Substitutions in a nanobody against a DUF721 protein

A phenylalanine on a helix lies at the heart of this site on a DUF721 domain-containing protein from Gammaproteobacteria. The starting nanobody surrounds it with side chains from its framework and its binding loops, CDR1, CDR2 and CDR3. All structures and outcomes here come from computational prediction, and none has been measured.

Target sequence: MQDKTKGNPRNFKVGSNLSDLFEKAKEHNHLNALIKAEFSDQFKGLNLCFLGSQSATLLAKNSSIAFRAEKQKKQLLSLIKKIDGLTNIKSISIKVDKKN

Starting nanobody: QVQLQESGGGLVQAGGSLRLSCAASGRTVSDLVLGWFRQAPGTEREFVAAIDGSSGSTYYADSVKGRFTISIDKAKNTVYLQMNSLKPEDTAVYYCAAIELRDGYILGLYWGQGTQVTVSS

Predicted starting complex, target first:
């Protein structure tokens, strides 16, 4: 059961249609692929993990990747805005992928 | 990283039954939303059924309601699709899919390699 009290501003409905969730996941996967195609080697290890109406959150594989991405947020934002469907993004957040 | 491996496809007569299996590794099925899709040649991949591994909630495409049942065996980390009353129009490659979620975030969408189901008239 999805936690309706936390998380994604795109909020999944309580009792939501699971086929709709797969459609959202397909779009998410597609946009992430387009974002990564715009990235150069210096931005490897970043993946889209959250998409809001005017914001995007990227998950960094480790703290070194996150540190570089934080220093280059303006460049990252400009690359992401080249993608159809993401031209209205105004801000980026970087999170570090925490492992066990 | 989630890996999915389908099995159980084959040739069956109309009116017959098959059970597809999808073994997941890398994550427990309790942390996934799992589904089955199918694709006939020259068509788009079509949603068949899904199950929320944490809650057990299910959802079915109208074309398969009452004939197909999705289920999970948590001990084997496997999702099943029991297909009954098969019709020639059910002929397709069937794909297992999984969504990895964390705190409502979509971390990934993963696909298996597919298993062929052929229903002869």
């Amino acid at each position: 059961m999805q936690d309706k009290t936390k998380g994604n501003p795109r909020n999944f409905k309580v009792g939501s249609n699971l086929s709709d969730l797969f459609e959202k996941a397909k779009e998410h996967n597609h946009l992430n692929a387009l974002i990564k195609a715009e990235f150069s080697d210096q931005f490897k290890g970043l993946n889209l993990c959250f998409l809001g109406s005017q914001s995007a959150t990227l998950l960094a594989k480790n703290s070194s990747i996150a540190f570089r991405a934080e220093k280059q947020k303006k460049q990252l934002l400009s690359l992401i805005k080249k993608i159809d469907g993401l031209t209205n993004i105004k801000s980026i957040s970087i999170k570090v992928d925490k492992k066990n | 990283q989630v890996q999915l491996q389908e099995s159980g496809g084959g040739l069956v007569q109309a009116g017959g039954s098959l059970r597809l299996s999808c073994a997941a590794s890398g994550r427990t099925v309790s942390d996934l939303v799992l589904g089955w899709f199918r694709q006939a040649p020259g068509t788009e991949r079509e949603f068949v059924a899904a199950i929320d591994g944490s809650s057990g909630s299910t959802y079915y495409a109208d074309s398969v309601k009452g004939r197909f049942t999705i289920s999970i065996d948590k001990a084997k980390n496997t999702v099943y699709l029991q297909m009954n009353s098969l019709k020639p129009e059910d002929t397709a490659v069937y794909y297992c899919a999984a969504i990895e979620l964390r705190d409502g975030y979509i971390l990934g969408l993963y696909w298996g390699q597919g298993t062929q189901v052929t229903v002869s008239s």

Numbering is sequential along each chain, with no antibody scheme applied. Each step makes a substitution in the nanobody and compares it with the current lead, initially the starting design.

1. Ser54 in CDR2 has no lasting contact with the target. Is Ser54 to Thr a help, a hindrance or neither for predicted binding? Neither, really. Threonine makes no lasting contact either, so its extra methyl probably has nothing to rest against. Elsewhere, the binder's Leu107 settles against target Leu59, without evident benefit.

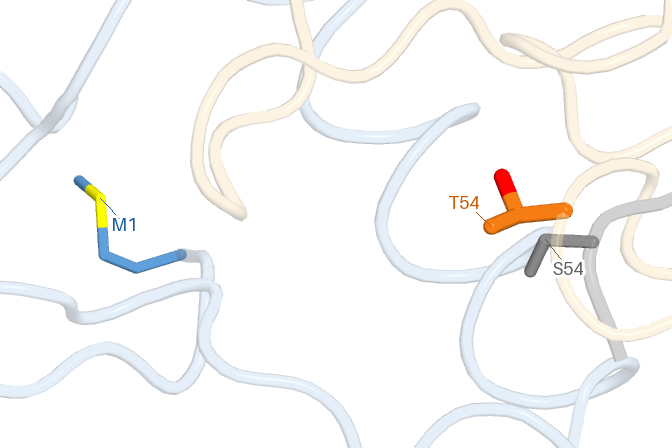
Ser54 to Thr with target Met1, showing the old side chain in gray, the new in orange and the target in blue. These views use one predicted model apiece and draw its polar contacts as dashes; the text goes by what most predictions agree on, which may be fewer bonds.

2. Ala50 in CDR2 lies against target Leu18 and Phe22. Were the binder to carry Ala50 to Val, how would it fare? Likely worse than the current lead. Valine touches only Leu18, and the binder's Phe37 and Trp111 both lose target Lys26. The branched side chain may keep the framework from sitting close to the helix.

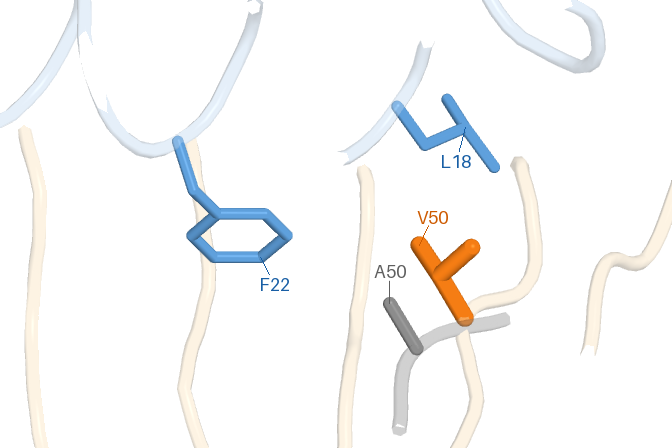
Ala50 to Val, with target Leu18 and Phe22.

3. Ser57 in CDR2 grazes target Leu18. Is Ser57 to Leu predicted to gain affinity? No, computed affinity is about the same. Leucine also only grazes Leu18, apparently too far out to bury its added hydrophobic surface.

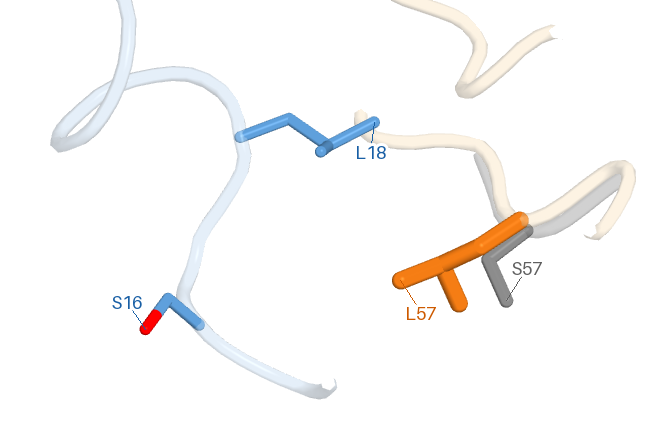
Ser57 to Leu, with target Ser16 and Leu18.

4. Leu109 in CDR3 rests on target Phe22, Ala25, Lys26 and Asn29. Is modelled binding impaired by Leu109 to Ile? Yes, it is. Isoleucine misses Lys26 while keeping the rest, and the binder's Ile106 loses its backbone hydrogen bond to target His28. These isomers branch at different carbons, which suggests that shape matters here as well as hydrophobicity.

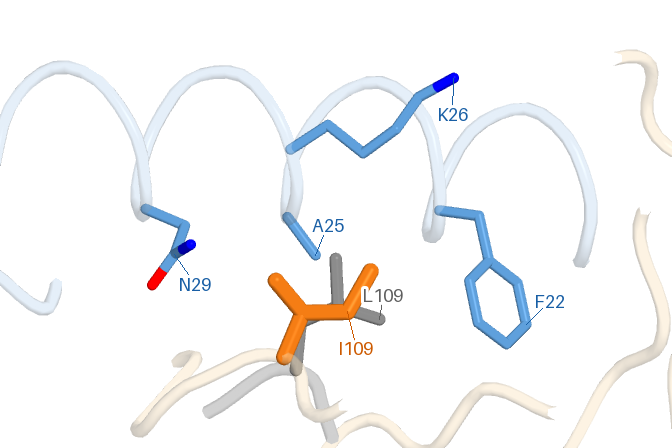
Leu109 to Ile, with target Phe22, Ala25, Lys26 and Asn29.

5. With leucine still on that stretch of helix, what is the predicted verdict on Leu109 to Gln? A severe hindrance. The complex can no longer be modelled with confidence, so no new contacts can be described. A polar amide is plausibly a poor cover for target Phe22 and Ala25.

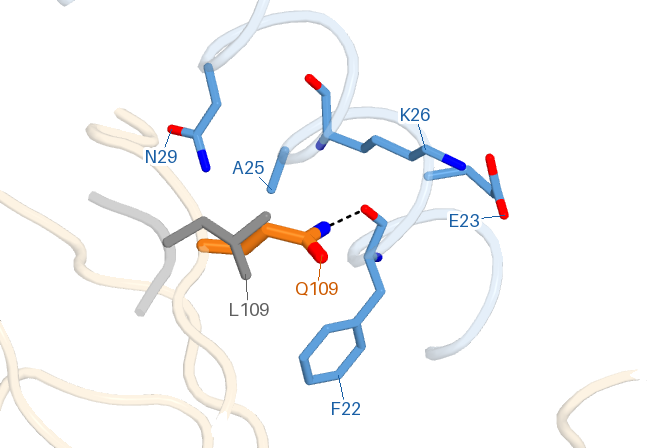
Leu109 to Gln, with target Phe22, Glu23, Ala25, Lys26 and Asn29.

6. Asp103 in CDR3 brushes target Gly7 and Asn8. How would a binder with Asp103 to Ile fare? Likely on par with the current lead. Isoleucine finds no regular partner, although the binder's Leu101 picks up target Phe12. The aspartate's charge seems to contribute little.

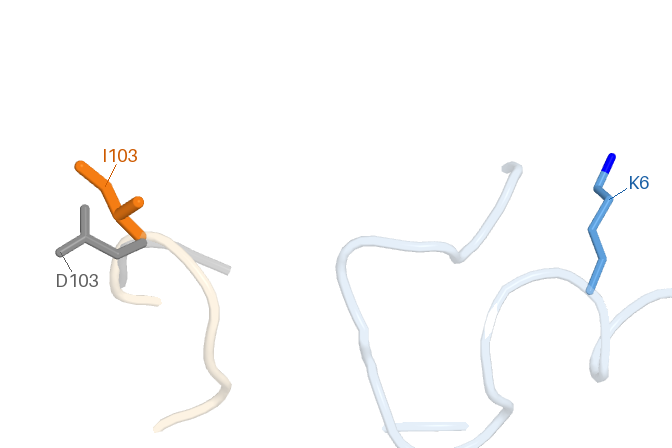
Asp103 to Ile, with target Lys6.

7. The lead still has Ala50 against target Leu18 and Phe22. Is Ala50 to Tyr expected to raise affinity? No, it lowers predicted affinity. Tyrosine touches both residues, but the binder shifts: its Phe37, Phe47 and Tyr59 come away from target Lys26, Ser19 and Asn17, respectively. A new backbone hydrogen bond from Leu109 to target Asn29 does not compensate. Together with valine, this suggests little room beyond a methyl group.

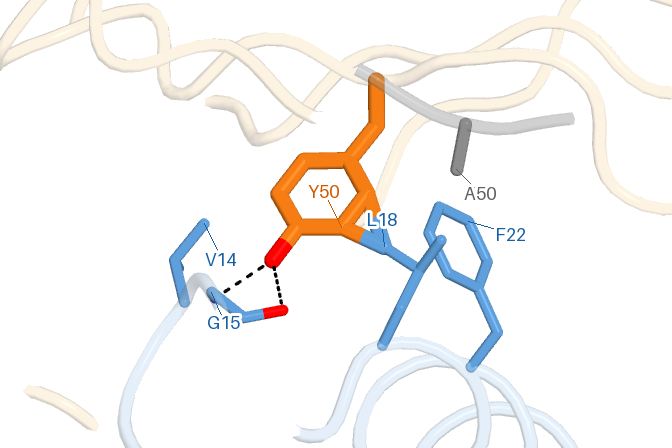
Ala50 to Tyr, with target Val14, Gly15, Leu18 and Phe22.

8. Ser55 in CDR2 makes no persistent contact with the target. Does Ser55 to Asn impair predicted binding? No, it is preserved. Asparagine is no more engaged, so this probably just exchanges one exposed polar group for another.

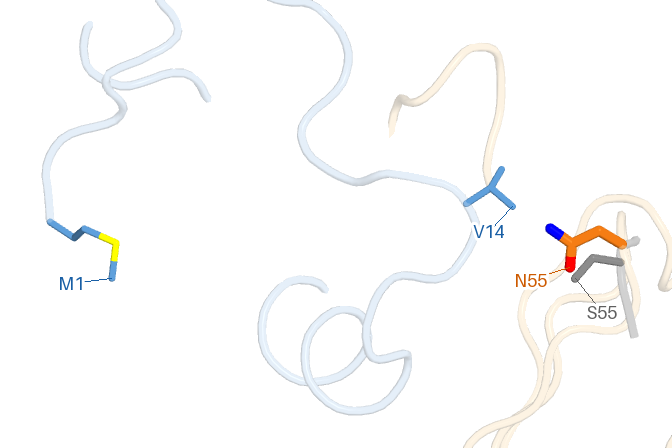
Ser55 to Asn, with target Met1 and Val14.

9. Ile99 in CDR3 covers target Leu21, Phe22 and Ala25. Does Ile99 to Ser help, hinder or do neither in the prediction? It hinders. Serine only skims Phe22 and Ala25, and the binder's Phe37 loses target Lys26. The binder's Leu101 reaches Leu21 and its Asp31 forms a salt bridge with target Lys99, but these apparently cannot replace the lost hydrophobic cover.

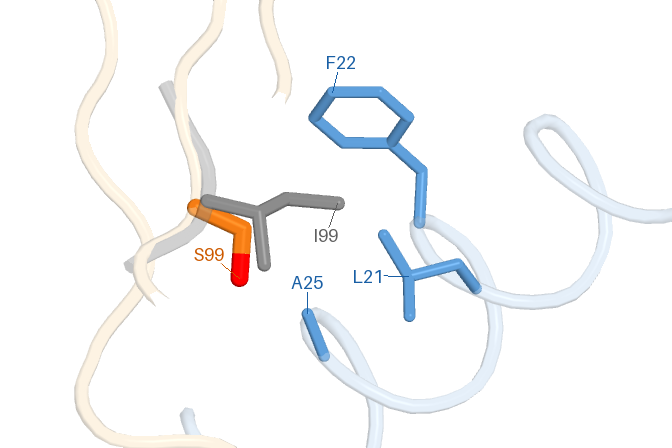
Ile99 to Ser, with target Leu21, Phe22 and Ala25.

10. Were Ile99 to Trp placed on that same patch, how would the binder fare? Likely far worse than the current lead. No reliable arrangement of the complex emerges. Tryptophan is hydrophobic, but its broad, rigid ring system may be too large for the space isoleucine fills.

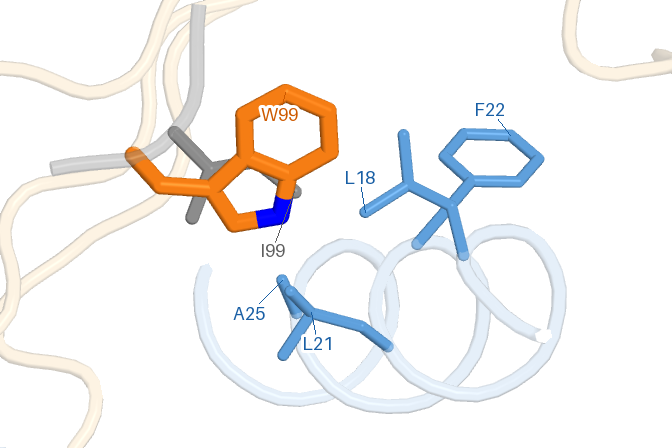
Ile99 to Trp, with target Leu18, Leu21, Phe22 and Ala25.

11. Tyr59 in CDR2 lies along target Asn17, Leu18 and Ser19, with a hydrogen bond to Asn17. Is Tyr59 to Glu a predicted gain in affinity? Yes, computed affinity improves, and this design becomes the current lead. Glutamate gives up Asn17 but stays against Leu18 and Ser19, hydrogen bonding to the backbone of both and to the serine side chain. These residues begin a helix, where backbone NH groups lack partners, so the carboxylate probably caps it. The gain comes although the binder's Arg102 nears the like charge of target Lys99. Ile106 also loses its bond to target His28, so that loss alone may not explain step 4.

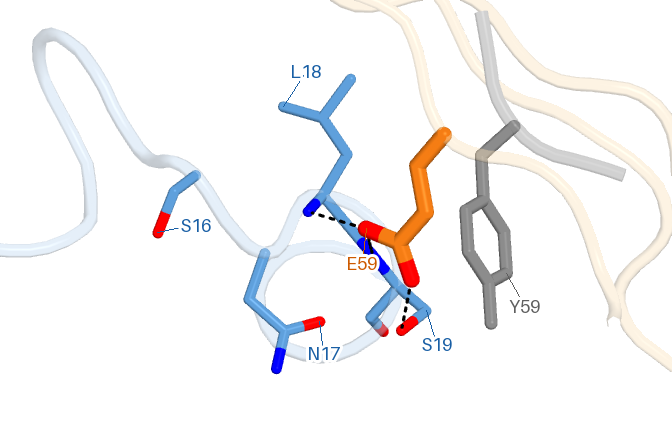
Tyr59 to Glu, with target Ser16, Asn17, Leu18 and Ser19.

12. Ala97, at the base of CDR3, touches target Phe22. In the lead, now carrying Glu59, is modelled binding impaired by Ala97 to Ile? Yes, it is weakened. Isoleucine still touches Phe22, but the binder's Leu109 no longer does. The larger side chain seems to crowd out a useful neighbor.

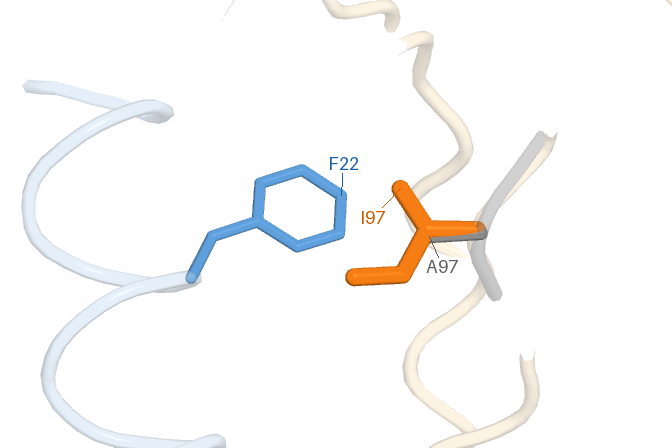
Ala97 to Ile, with target Phe22.

13. Gly35, at the end of CDR1, makes only glancing contact with target Phe22. Would Gly35 to Val be a predicted help, a hindrance or neither? A major hindrance. Valine gains no stable contact, while the binder's Val33, Phe37 and Phe47 lose target Phe22, Lys26 and Ser19, respectively. Glycine's lack of a side chain probably leaves room for the helix to lie close.

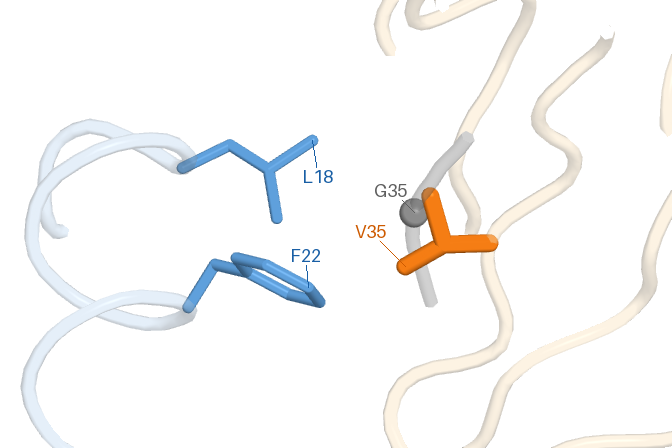
Gly35 to Val, with target Leu18 and Phe22.

14. Leu107 in CDR3 just reaches target Leu59. How would the binder fare with Leu107 to Tyr? Likely better, and this becomes the current lead, with Glu59 retained. Tyrosine lies against target Leu59, Lys95 and Asp97. Its longer ring and polar tip plausibly suit a surface that mixes hydrophobic and charged groups.

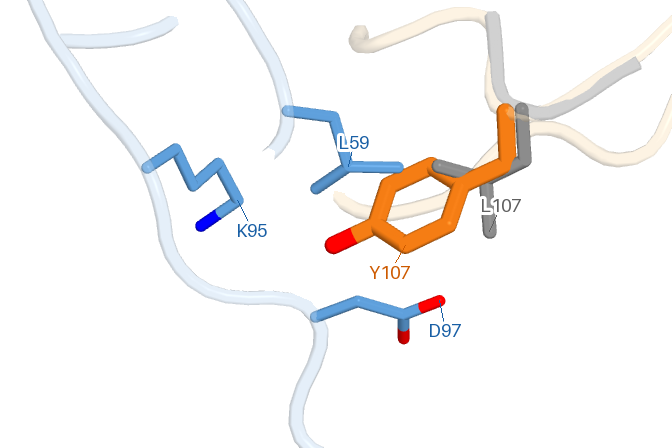
Leu107 to Tyr, with target Leu59, Lys95 and Asp97.

15. Ile99 still covers target Leu21, Phe22 and Ala25. Does Ile99 to Val bring an expected gain in affinity? No, predicted affinity is essentially unchanged, and isoleucine stays. Valine keeps the same partners. Set beside serine and tryptophan, it suggests that a medium-sized aliphatic side chain is what fits.

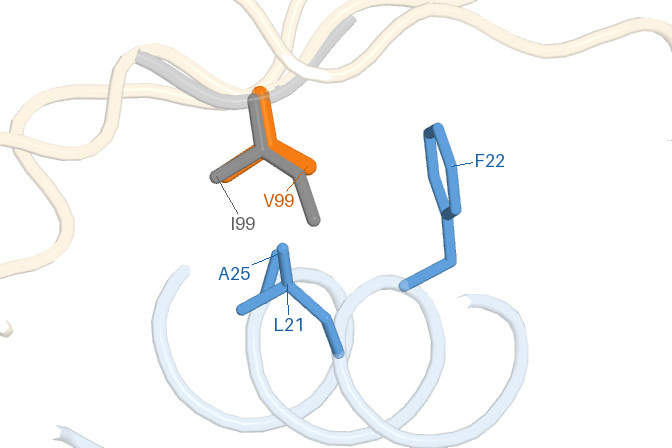
Ile99 to Val, with target Leu21, Phe22 and Ala25.

16. Gly104 in CDR3 is in faint contact with target Pro9. Is predicted binding impaired by Gly104 to Gln? Not at all; it is enhanced, and the substitution is kept. Glutamine rests on target Phe50, probably adding buried surface where glycine has no side chain to offer.

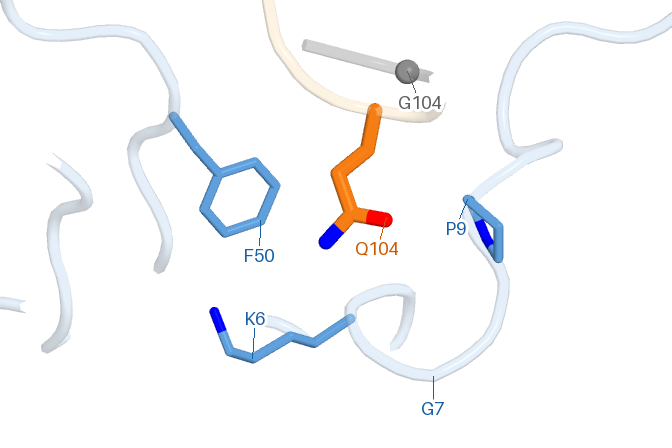
Gly104 to Gln, with target Lys6, Gly7, Pro9 and Phe50.

The best design combines Tyr59 to Glu, Leu107 to Tyr and Gly104 to Gln. It is predicted to bind far better than the starting nanobody, and its interface is modelled with confidence.

Final nanobody: QVQLQESGGGLVQAGGSLRLSCAASGRTVSDLVLGWFRQAPGTEREFVAAIDGSSGSTEYADSVKGRFTISIDKAKNTVYLQMNSLKPEDTAVYYCAAIELRDQYIYGLYWGQGTQVTVSS

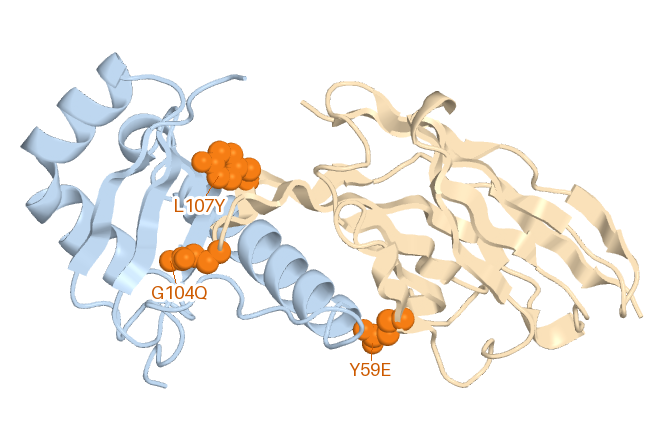
The whole final complex, with the target in pale blue, the binder in pale orange and the side chains that differ from the start as orange spheres.

The predictions favor a close hydrophobic fit around target Phe22 and its helix neighbors. The binder's Val33, Phe37, Ala97, Ile99 and Leu109 all touch that ring. Binder position 99 does best with isoleucine or valine, and 109 with leucine, while Gly35, Ala50 and Ala97 are best left small.

Around this core, the predictions favor glutamate at binder position 59 to meet the helix start at target Leu18 and Ser19. On the target's strands, they favor the binder's Tyr107 against Leu59 and Lys95, and its Gln104 against Phe50. The binder's Tyr105 and Ile106 also engage the strands, but are not varied here. The substitutions tried at binder positions 54, 55, 57 and 103 make little difference. What the predictions advise against is extra bulk beside target Phe22, or a polar side chain in place of the aliphatic ones that cover it.